# Editing a minibinder against flavodoxin

The target was flavodoxin from Buchnera aphidicola.

Target sequence: MNKIGIFYGSDTGNTEKSAYLICEKLKIKKNCVFDISQNSVKKIRNYDILFFGVSTWYYGELQTDWEEWLLLLKKISFKNKIIALFGCGDQEDYSEYFCDSLGILYNFFSKKKVNFVGKWPIKKYHFEASKALLHNSYFCGLPLDFDRQPELTKIRISLWVSQVLTEIQKLKILFQK

Starting binder: EKYSLEDYSGAKTVSELKKVVRDLKEKIEEARASGSDALEQLMEILEIMKERFFAKIEEVANQ

The predicted pose of the binder on its target:
Amino acid sequence: MNKIGIFYGSDTGNTEKSAYLICEKLKIKKNCVFDISQNSVKKIRNYDILFFGVSTWYYGELQTDWEEWLLLLKKISFKNKIIALFGCGDQEDYSEYFCDSLGILYNFFSKKKVNFVGKWPIKKYHFEASKALLHNSYFCGLPLDFDRQPELTKIRISLWVSQVLTEIQKLKILFQK
Amino acid sequence: EKYSLEDYSGAKTVSELKKVVRDLKEKIEEARASGSDALEQLMEILEIMKERFFAKIEEVANQ
């Protein structure tokens, strides 16, 4: 079963826009895109591949709907789920906290026996610090900056979705018996 | 503009507390952008209201 669901928490709408662009590139139905503020955490159970979109708020704080969801998700199993993370930040105004919410989600789900896909290089980003860094060369997911690099958003999403689909296929080969 | 914790102490449910936290974050962004004197006060109130929000979520989840 290869059901893909996209779940996002968005304050300014940029993460919502990203979710629908990703949906389009994945060629999945829009009814698989969910605003977490309007949906129960139980909806996650219906999907095998989870795209989680999160904006970073003021000084690296997690988006408010995600703050609620993480507390509710503590007791939910994600064993063998595949997770891809994406999120919006501002590398200039919040340069020391760039997309920190990606890192917060990554750390939470790292404890859940999930399979992550979609790590992304730091190349062409200009920031001081980020909790989303894995080894100073890669983010744990896809950072998007609609304010500072709007011209790169669509190409980043397109390339990232292609990469994620390839990584998912490789995982499916590994799990076949 | 001046804010106090008293202005937000009526929020009791998860839904009400979430709305308060979201509203405070929005006001903080406006205060930062405008250089308002209220920024530090709003941040202090936000920390208290986040504690109440998280405590209420856990209370309801453990029912």

Every structure and binding outcome here was computed rather than measured.

## Round 1: Lys25 to Tyr and Leu46 to Trp

The binder's Lys25, on helix 2, lay against target Trp57, hydrogen-bonded to Thr64 and the Leu62 backbone, and formed a salt bridge with Glu67. Binder Leu46, on helix 3, also touched Trp57. Compared with the starting design, Lys25 to Tyr with Leu46 to Trp produced looser predicted binding, and both were dropped.

The variant could not be placed reliably on the target. Losing the lysine's charge or crowding Trp57 may have been responsible.

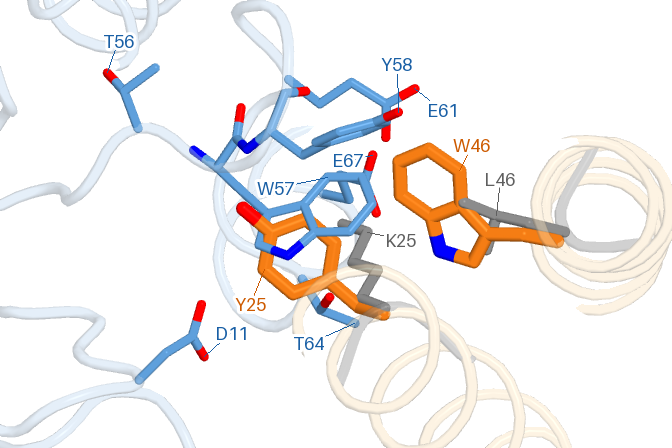
Lys25 to Tyr and Leu46 to Trp, laid onto the earlier pose near target Trp57, Thr64 and Glu67, with old side chains gray, new ones orange and target residues blue. These views use one predicted model apiece and draw its polar contacts as dashes; the text goes by what most predictions agree on, which may be fewer bonds.

## Round 2: Lys25 to Phe

The same lysine, reaching target Trp57, Leu62, Thr64 and Glu67, was now changed alone. As long as Lys25 to Phe was included, the binder was predicted to underperform the running best, so lysine stayed.

Again no dependable pose emerged. A phenyl ring could cover a tryptophan but offers neither charge nor hydrogen-bond donors, suggesting that the lysine's amino group mattered.

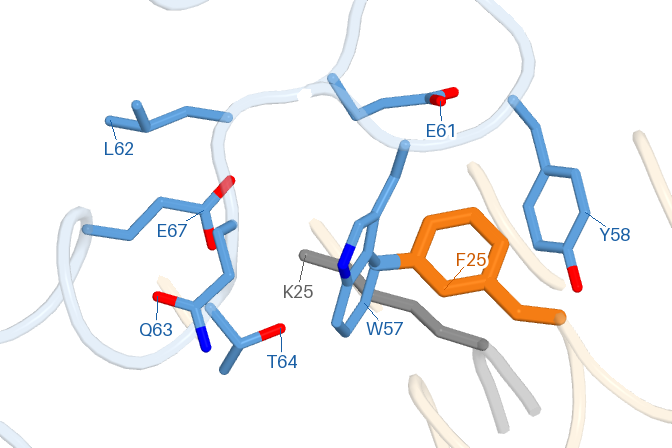
Lys25 to Phe beside target Trp57, Leu62, Thr64 and Glu67.

## Round 3: Arg32 to Ile, Leu46 to Trp and Phe54 to Tyr

Binder Arg32 rested on target Tyr58, Leu46 on target Trp57, and Phe54 on target Glu67 and Leu71. In terms of predicted binding, these edits were a step backward from the running best and were discarded.

The pose was too uncertain for contacts to explain the loss, and no single edit could be blamed.

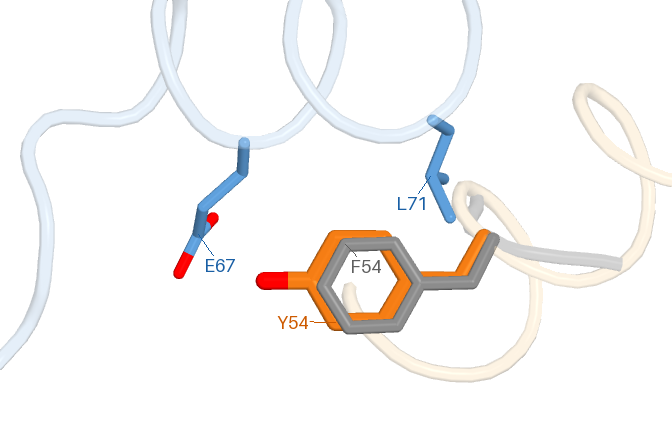
Phe54 to Tyr beside target Glu67 and Leu71.

## Round 4: Arg22 to Lys

Arg22, on binder helix 2, formed a salt bridge with target Asp65. Compared with the running best, Arg22 to Lys produced tighter predicted binding and was carried forward.

Lysine preserved the bridge and also settled against target Thr64, so the slimmer cation may have fitted this spot better. Elsewhere, binder Val14 reached target Glu68, while binder Lys25 and Lys50 lost their bridges to target Glu67, and Phe54 left target Leu71.

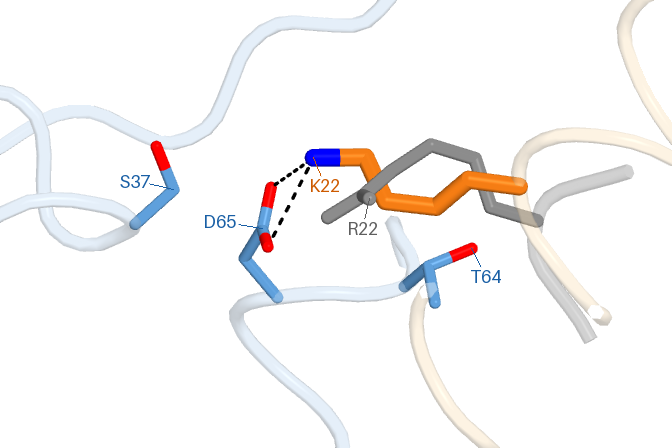
Arg22 to Lys near target Ser37, Thr64 and Asp65.

## Round 5: Glu47 to Ala

Glu47, on binder helix 3, sat close to another negative charge, target Glu61. With Glu47 to Ala included, the binder was expected to outbind the running best, and took its place.

Alanine made no lasting contact, so the gain probably came from relieving repulsion. Binder Lys50 regained target Glu67, Phe54 returned to target Leu71, and Glu58 paired with target Lys74, although Val14 lost target Glu68. A residue can evidently help just by replacing an unfavorable one.

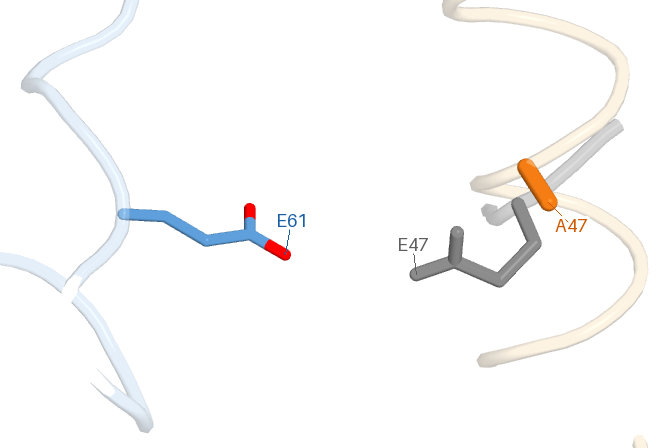
Glu47 to Ala opposite target Glu61.

## Round 6: Ile28 to Val and Phe54 to Tyr

Ile28, on binder helix 2, touched target Trp57, and Phe54, on helix 3, lay across target Glu67 and Leu71. For predicted binding, the pair was an improvement over the running best, and both edits were kept.

Tyr54 retained that packing and added a hydrogen bond to Glu67, while Val28 had no stable contact. Binder Lys25 gained links to target Glu61 and the Leu62 backbone, and contacts around target Trp57 and Tyr58 were reshuffled. Tyrosine plausibly suited a site with a carboxylate beside a leucine, but it was never tested alone and had also been part of the losing set in round 3.

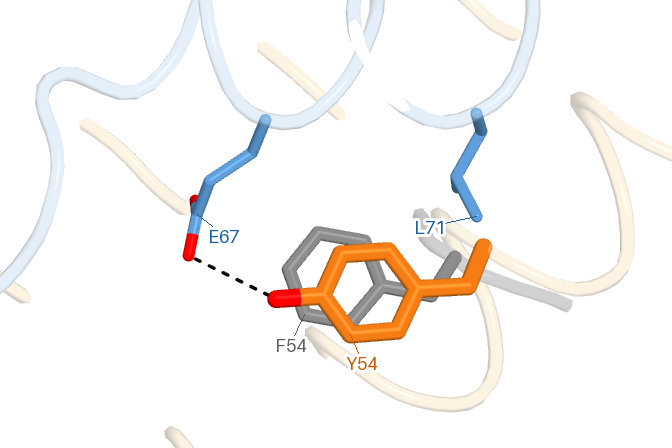
Phe54 to Tyr with target Glu67 and Leu71.

## Round 7: Arg32 to His and Ile57 to Val

Binder Arg32 leaned on and hydrogen-bonded to target Tyr58. At the other end of the interface, binder Ile57 met target Glu68, Leu71 and Leu72. Together, the edits produced tighter modelled binding than the running best and were adopted.

His32 packed against and hydrogen-bonded to target Tyr59, and Val57 kept all of isoleucine's partners. Binder Lys25 lost its bridge to target Glu61. The shorter side chains may have let the helices sit more comfortably, though this round could not separate their effects.

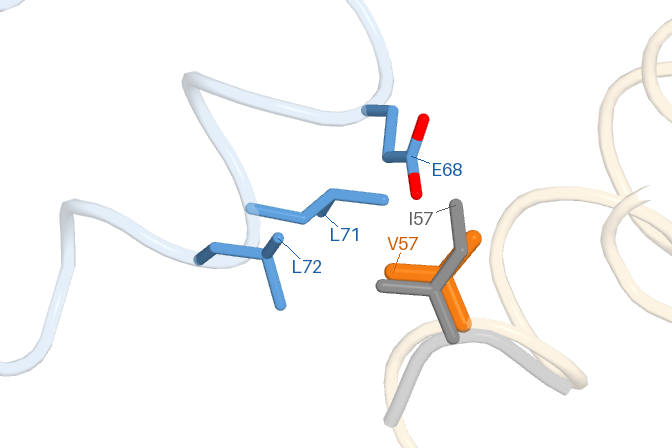
Ile57 to Val against target Glu68, Leu71 and Leu72.

## Round 8: Glu29 to Leu, Gln41 to Asn and Met43 to Glu

Binder Glu29 lay on target Trp57 and Tyr58 and hydrogen-bonded to the latter's backbone. On binder helix 3, Gln41 had no consistent partner and Met43 touched target Tyr59. With these edits included, the binder was predicted to outbind the running best, which it replaced.

Leu29 covered the same aromatic residues without the backbone bond, Glu43 hydrogen-bonded to target Tyr58, and Asn41 remained unengaged. Binder Val28 and Leu46 gained contact with target Trp57, while Lys50 lost its bridge to target Glu67. Leucine is cheaper to bury against rings than a carboxylate, which may explain part of the shared gain.

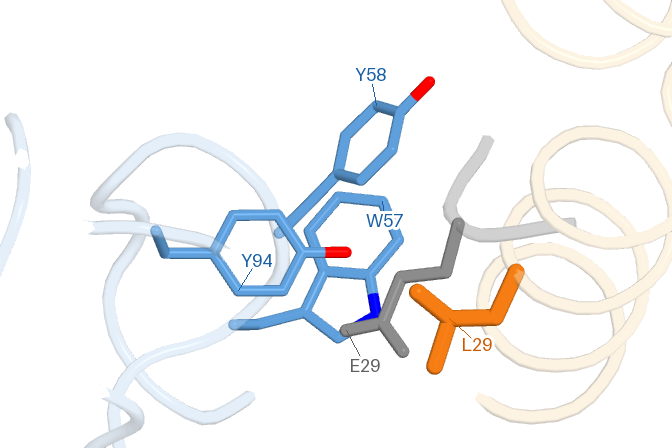
Glu29 to Leu near target Trp57, Tyr58 and Tyr94.

## Round 9: Lys25 to Glu and Phe53 to His

Binder Lys25 now engaged target Trp57, Leu62, Thr64 and Glu67, and binder Phe53 covered target Thr64 and Glu68. In terms of predicted binding, the pair was a large step backward from the running best and was rejected.

No trustworthy pose was found. Reversing the charge beside Glu67 probably turned attraction into repulsion, and the more polar histidine may also have weakened packing.

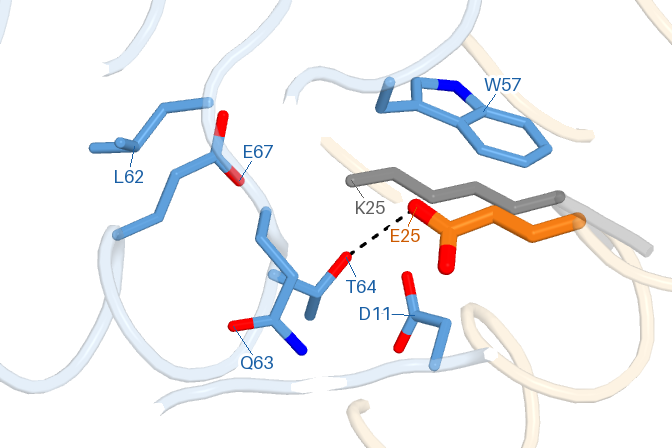
Lys25 to Glu among target Trp57, Leu62, Thr64 and Glu67.

## Round 10: Leu39 to Phe

Leu39, on binder helix 3, only grazed target Tyr58. Compared with the running best, Leu39 to Phe produced looser predicted binding and was not kept.

The ring did pack against Tyr58, but binder Glu43 lost its hydrogen bond there, Lys25 lost the target Leu62 backbone, and Val21 left target Thor64. The extra bulk seemingly cost more elsewhere than it gained locally.

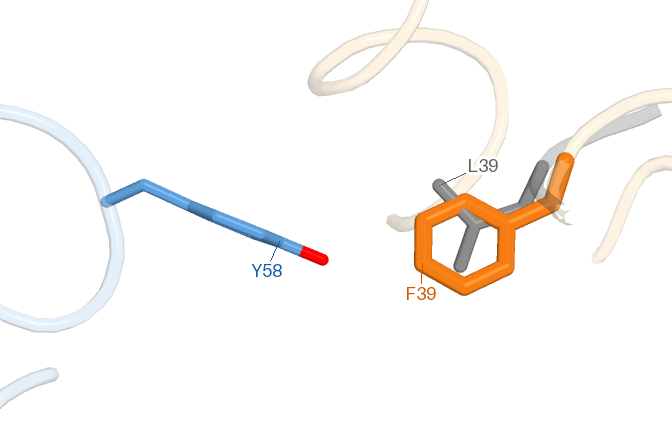
Leu39 to Phe next to target Tyr58.

## Round 11: Lys18 to Arg and His32 to Ile

On binder helix 2, Lys18 touched target Thr64 and formed salt bridges with Asp65 and Glu68. Binder His32 rested on target Tyr58 and hydrogen-bonded to Tyr59. With both edits present, the binder was expected to fall far short of the running best, so neither was retained.

The complex could not be modelled with confidence. Isoleucine cannot replace histidine's side-chain hydrogen bond, and arginine's broad tip may have fitted poorly, but the cause stayed unresolved.

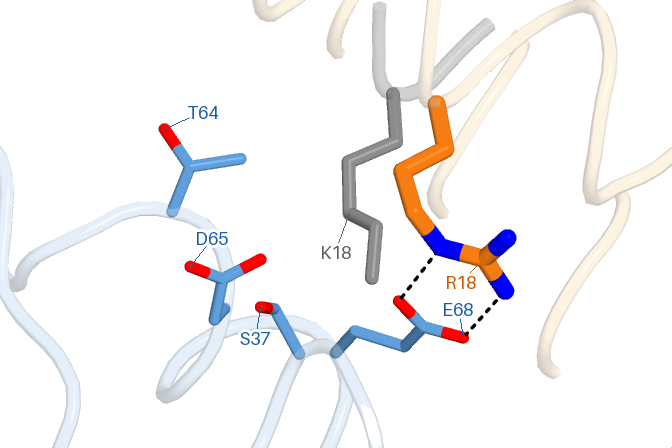
Lys18 to Arg near target Thr64, Asp65 and Glu68.

## Round 12: Lys50 to His and Asn62 to Glu

On binder helix 3, Lys50 formed a salt bridge with target Glu61, and Asn62 brushed target Lys75. For computed binding, these edits were a step backward, and the running best stood.

His50 touched and hydrogen-bonded to target Glu67 instead, while Glu62 still only skimmed Lys75. Binder Val21 lost target Thr64, and Lys25 lost the target Leu62 backbone. A short, mostly neutral histidine was probably a poor substitute for lysine in this acidic patch.

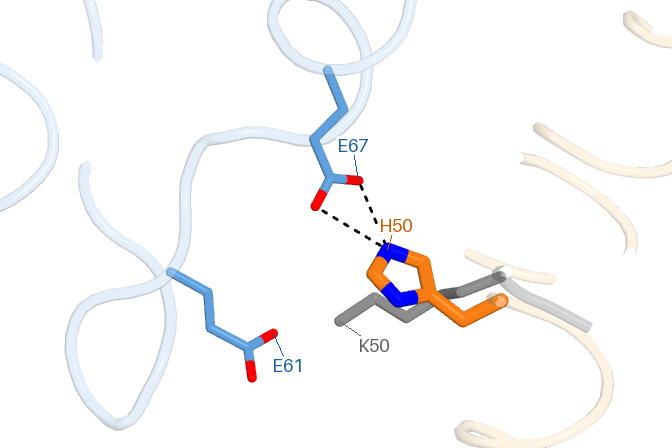
Lys50 to His with target Glu61 and Glu67.

## Round 13: Val14 to Arg, Val21 to Asn and Lys22 to Thr

Binder Val14 scarcely reached target Glu68. Binder Val21 and Lys22 both lay against target Thr64, and the lysine also paired with Asp65. The edits produced far looser predicted binding than the running best and were set aside.

With no reliable pose, the reason could only be inferred: threonine cannot form the salt bridge, and asparagine put a polar group where valine had packed.

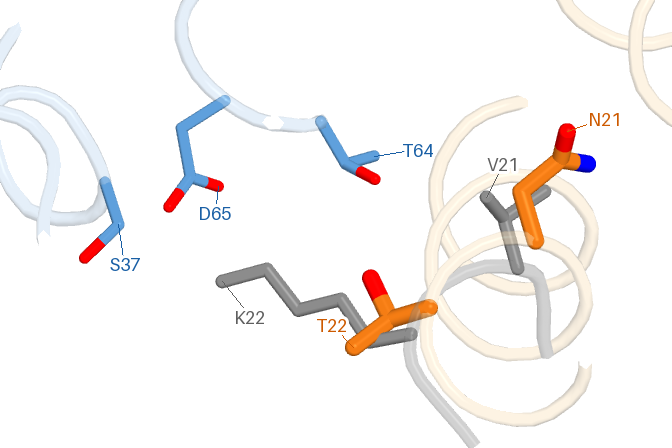
Lys22 to Thr and Val21 to Asn near target Ser37, Thr64 and Asp65.

## Round 14: Lys25 to Phe, His32 to Trp and Asn62 to Met

Binder Lys25 held target Trp57, Leu62, Thr64 and Glu67. Binder His32 met target Tyr58 and Tyr59, and Asn62 just reached target Lys75. Carrying these edits, the binder was predicted to underperform the running best by a wide margin and was discarded.

Its placement was uncertain. Lys25 to Phe had already lost on its own in round 2, making it a likely contributor.

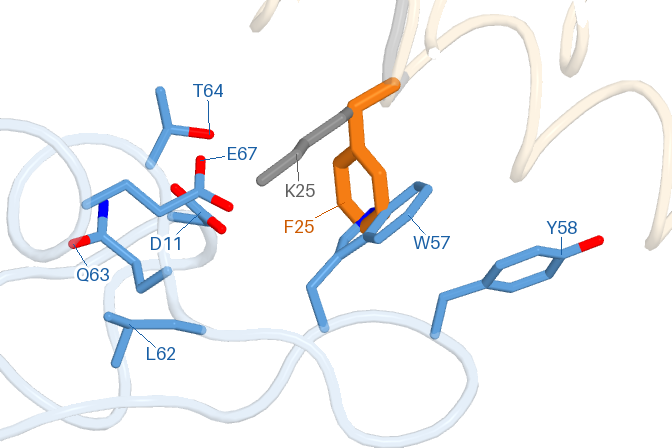
Lys25 to Phe, laid onto the earlier pose near target Trp57, Leu62, Thr64 and Glu67.

## Round 15: Glu40 to Ala

Glu40, on binder helix 3, had no persistent contact with the target. In terms of predicted binding, Glu40 to Ala was neither a gain nor a loss, and the running best kept its glutamate.

Alanine was equally unengaged. Set beside round 5, this suggested that removing a negative charge helped when it faced a target carboxylate, rather than anywhere on the binder.

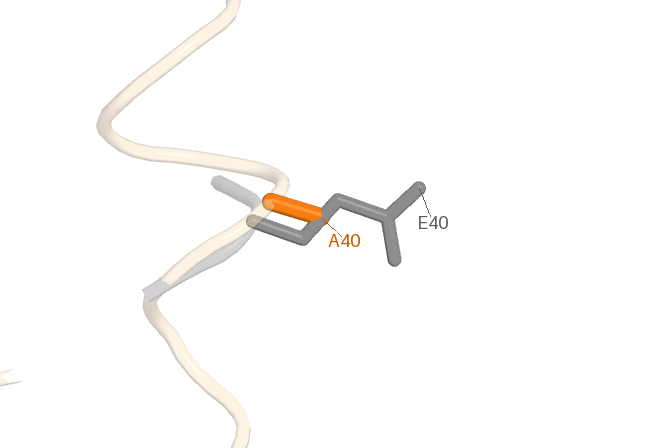
Glu40 to Ala, with no target residue close enough to be drawn.

## Round 16: Val57 to Ile

Binder Val57 nestled against target Glu68, Leu71 and Leu72. Val57 to Ile, which restored the starting residue, produced looser predicted binding than the running best, so valine stayed.

The pose shifted, leaving isoleucine only glancing off target Glu67, Glu68 and Leu71. Despite new packing by binder Val14, Lys22 and Phe53, Lys25 lost its links to target Leu62 and Glu67, and Val28 left target Trp57. Isoleucine had packed here in earlier designs, but the edited interface apparently accommodated its extra carbon less well.

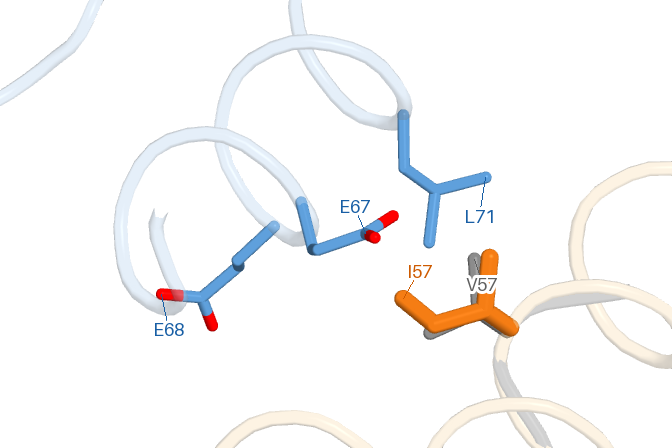
Val57 to Ile near target Glu67, Glu68 and Leu71, with the old binder laid onto the new pose.

## The final design

The overall best was the design from round 8, predicted to bind far better than the start. It carried Arg22 to Lys, Ile28 to Val, Glu29 to Leu, Arg32 to His, Gln41 to Asn, Met43 to Glu, Glu47 to Ala, Phe54 to Tyr and Ile57 to Val, and its interface was modelled with confidence.

Final binder: EKYSLEDYSGAKTVSELKKVVKDLKEKVLEAHASGSDALENLEEILAIMKERFYAKVEEVANQ

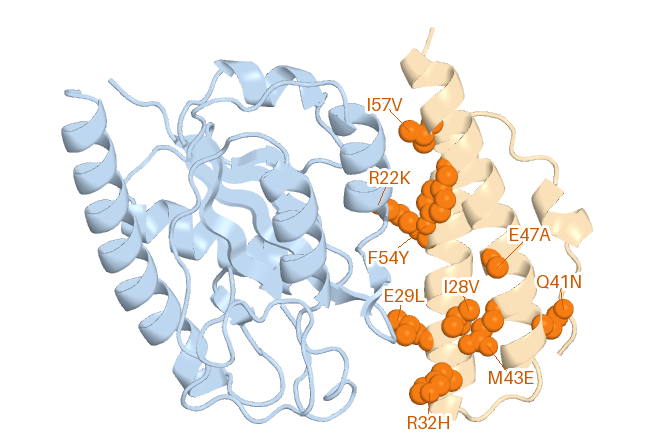
The whole final complex, with the target pale blue, the binder pale orange and side chains that differ from the start as orange spheres.

## What this target wants from a binder

The predictions favored lysines at binder positions 18, 22, 25 and 50, facing the acidic stretch of target Glu61, Asp65, Glu67 and Glu68. Lys25 combined charge, hydrogen bonding and packing, and every variant that replaced it fared worse.

Against target Trp57, Tyr58 and Tyr59, the favored binder offered aliphatic side chains at 28, 29 and 46, with hydrogen-bonding His32 and Glu43 alongside. Along the target helix running from Thr64 to Lys74, it packed Val21, Phe53, a hydrogen-bonding Tyr54 and a compact Val57, while Glu58 supplied a salt bridge. Several of these residues arrived in groups, so their individual worth remained uncertain.

The predictions disfavored an acid at binder position 47, aromatic residues at 25, and extra bulk at 39 or, in the final setting, 57. They also disfavored gaining a local contact at the expense of the existing hydrogen bonds and salt bridges.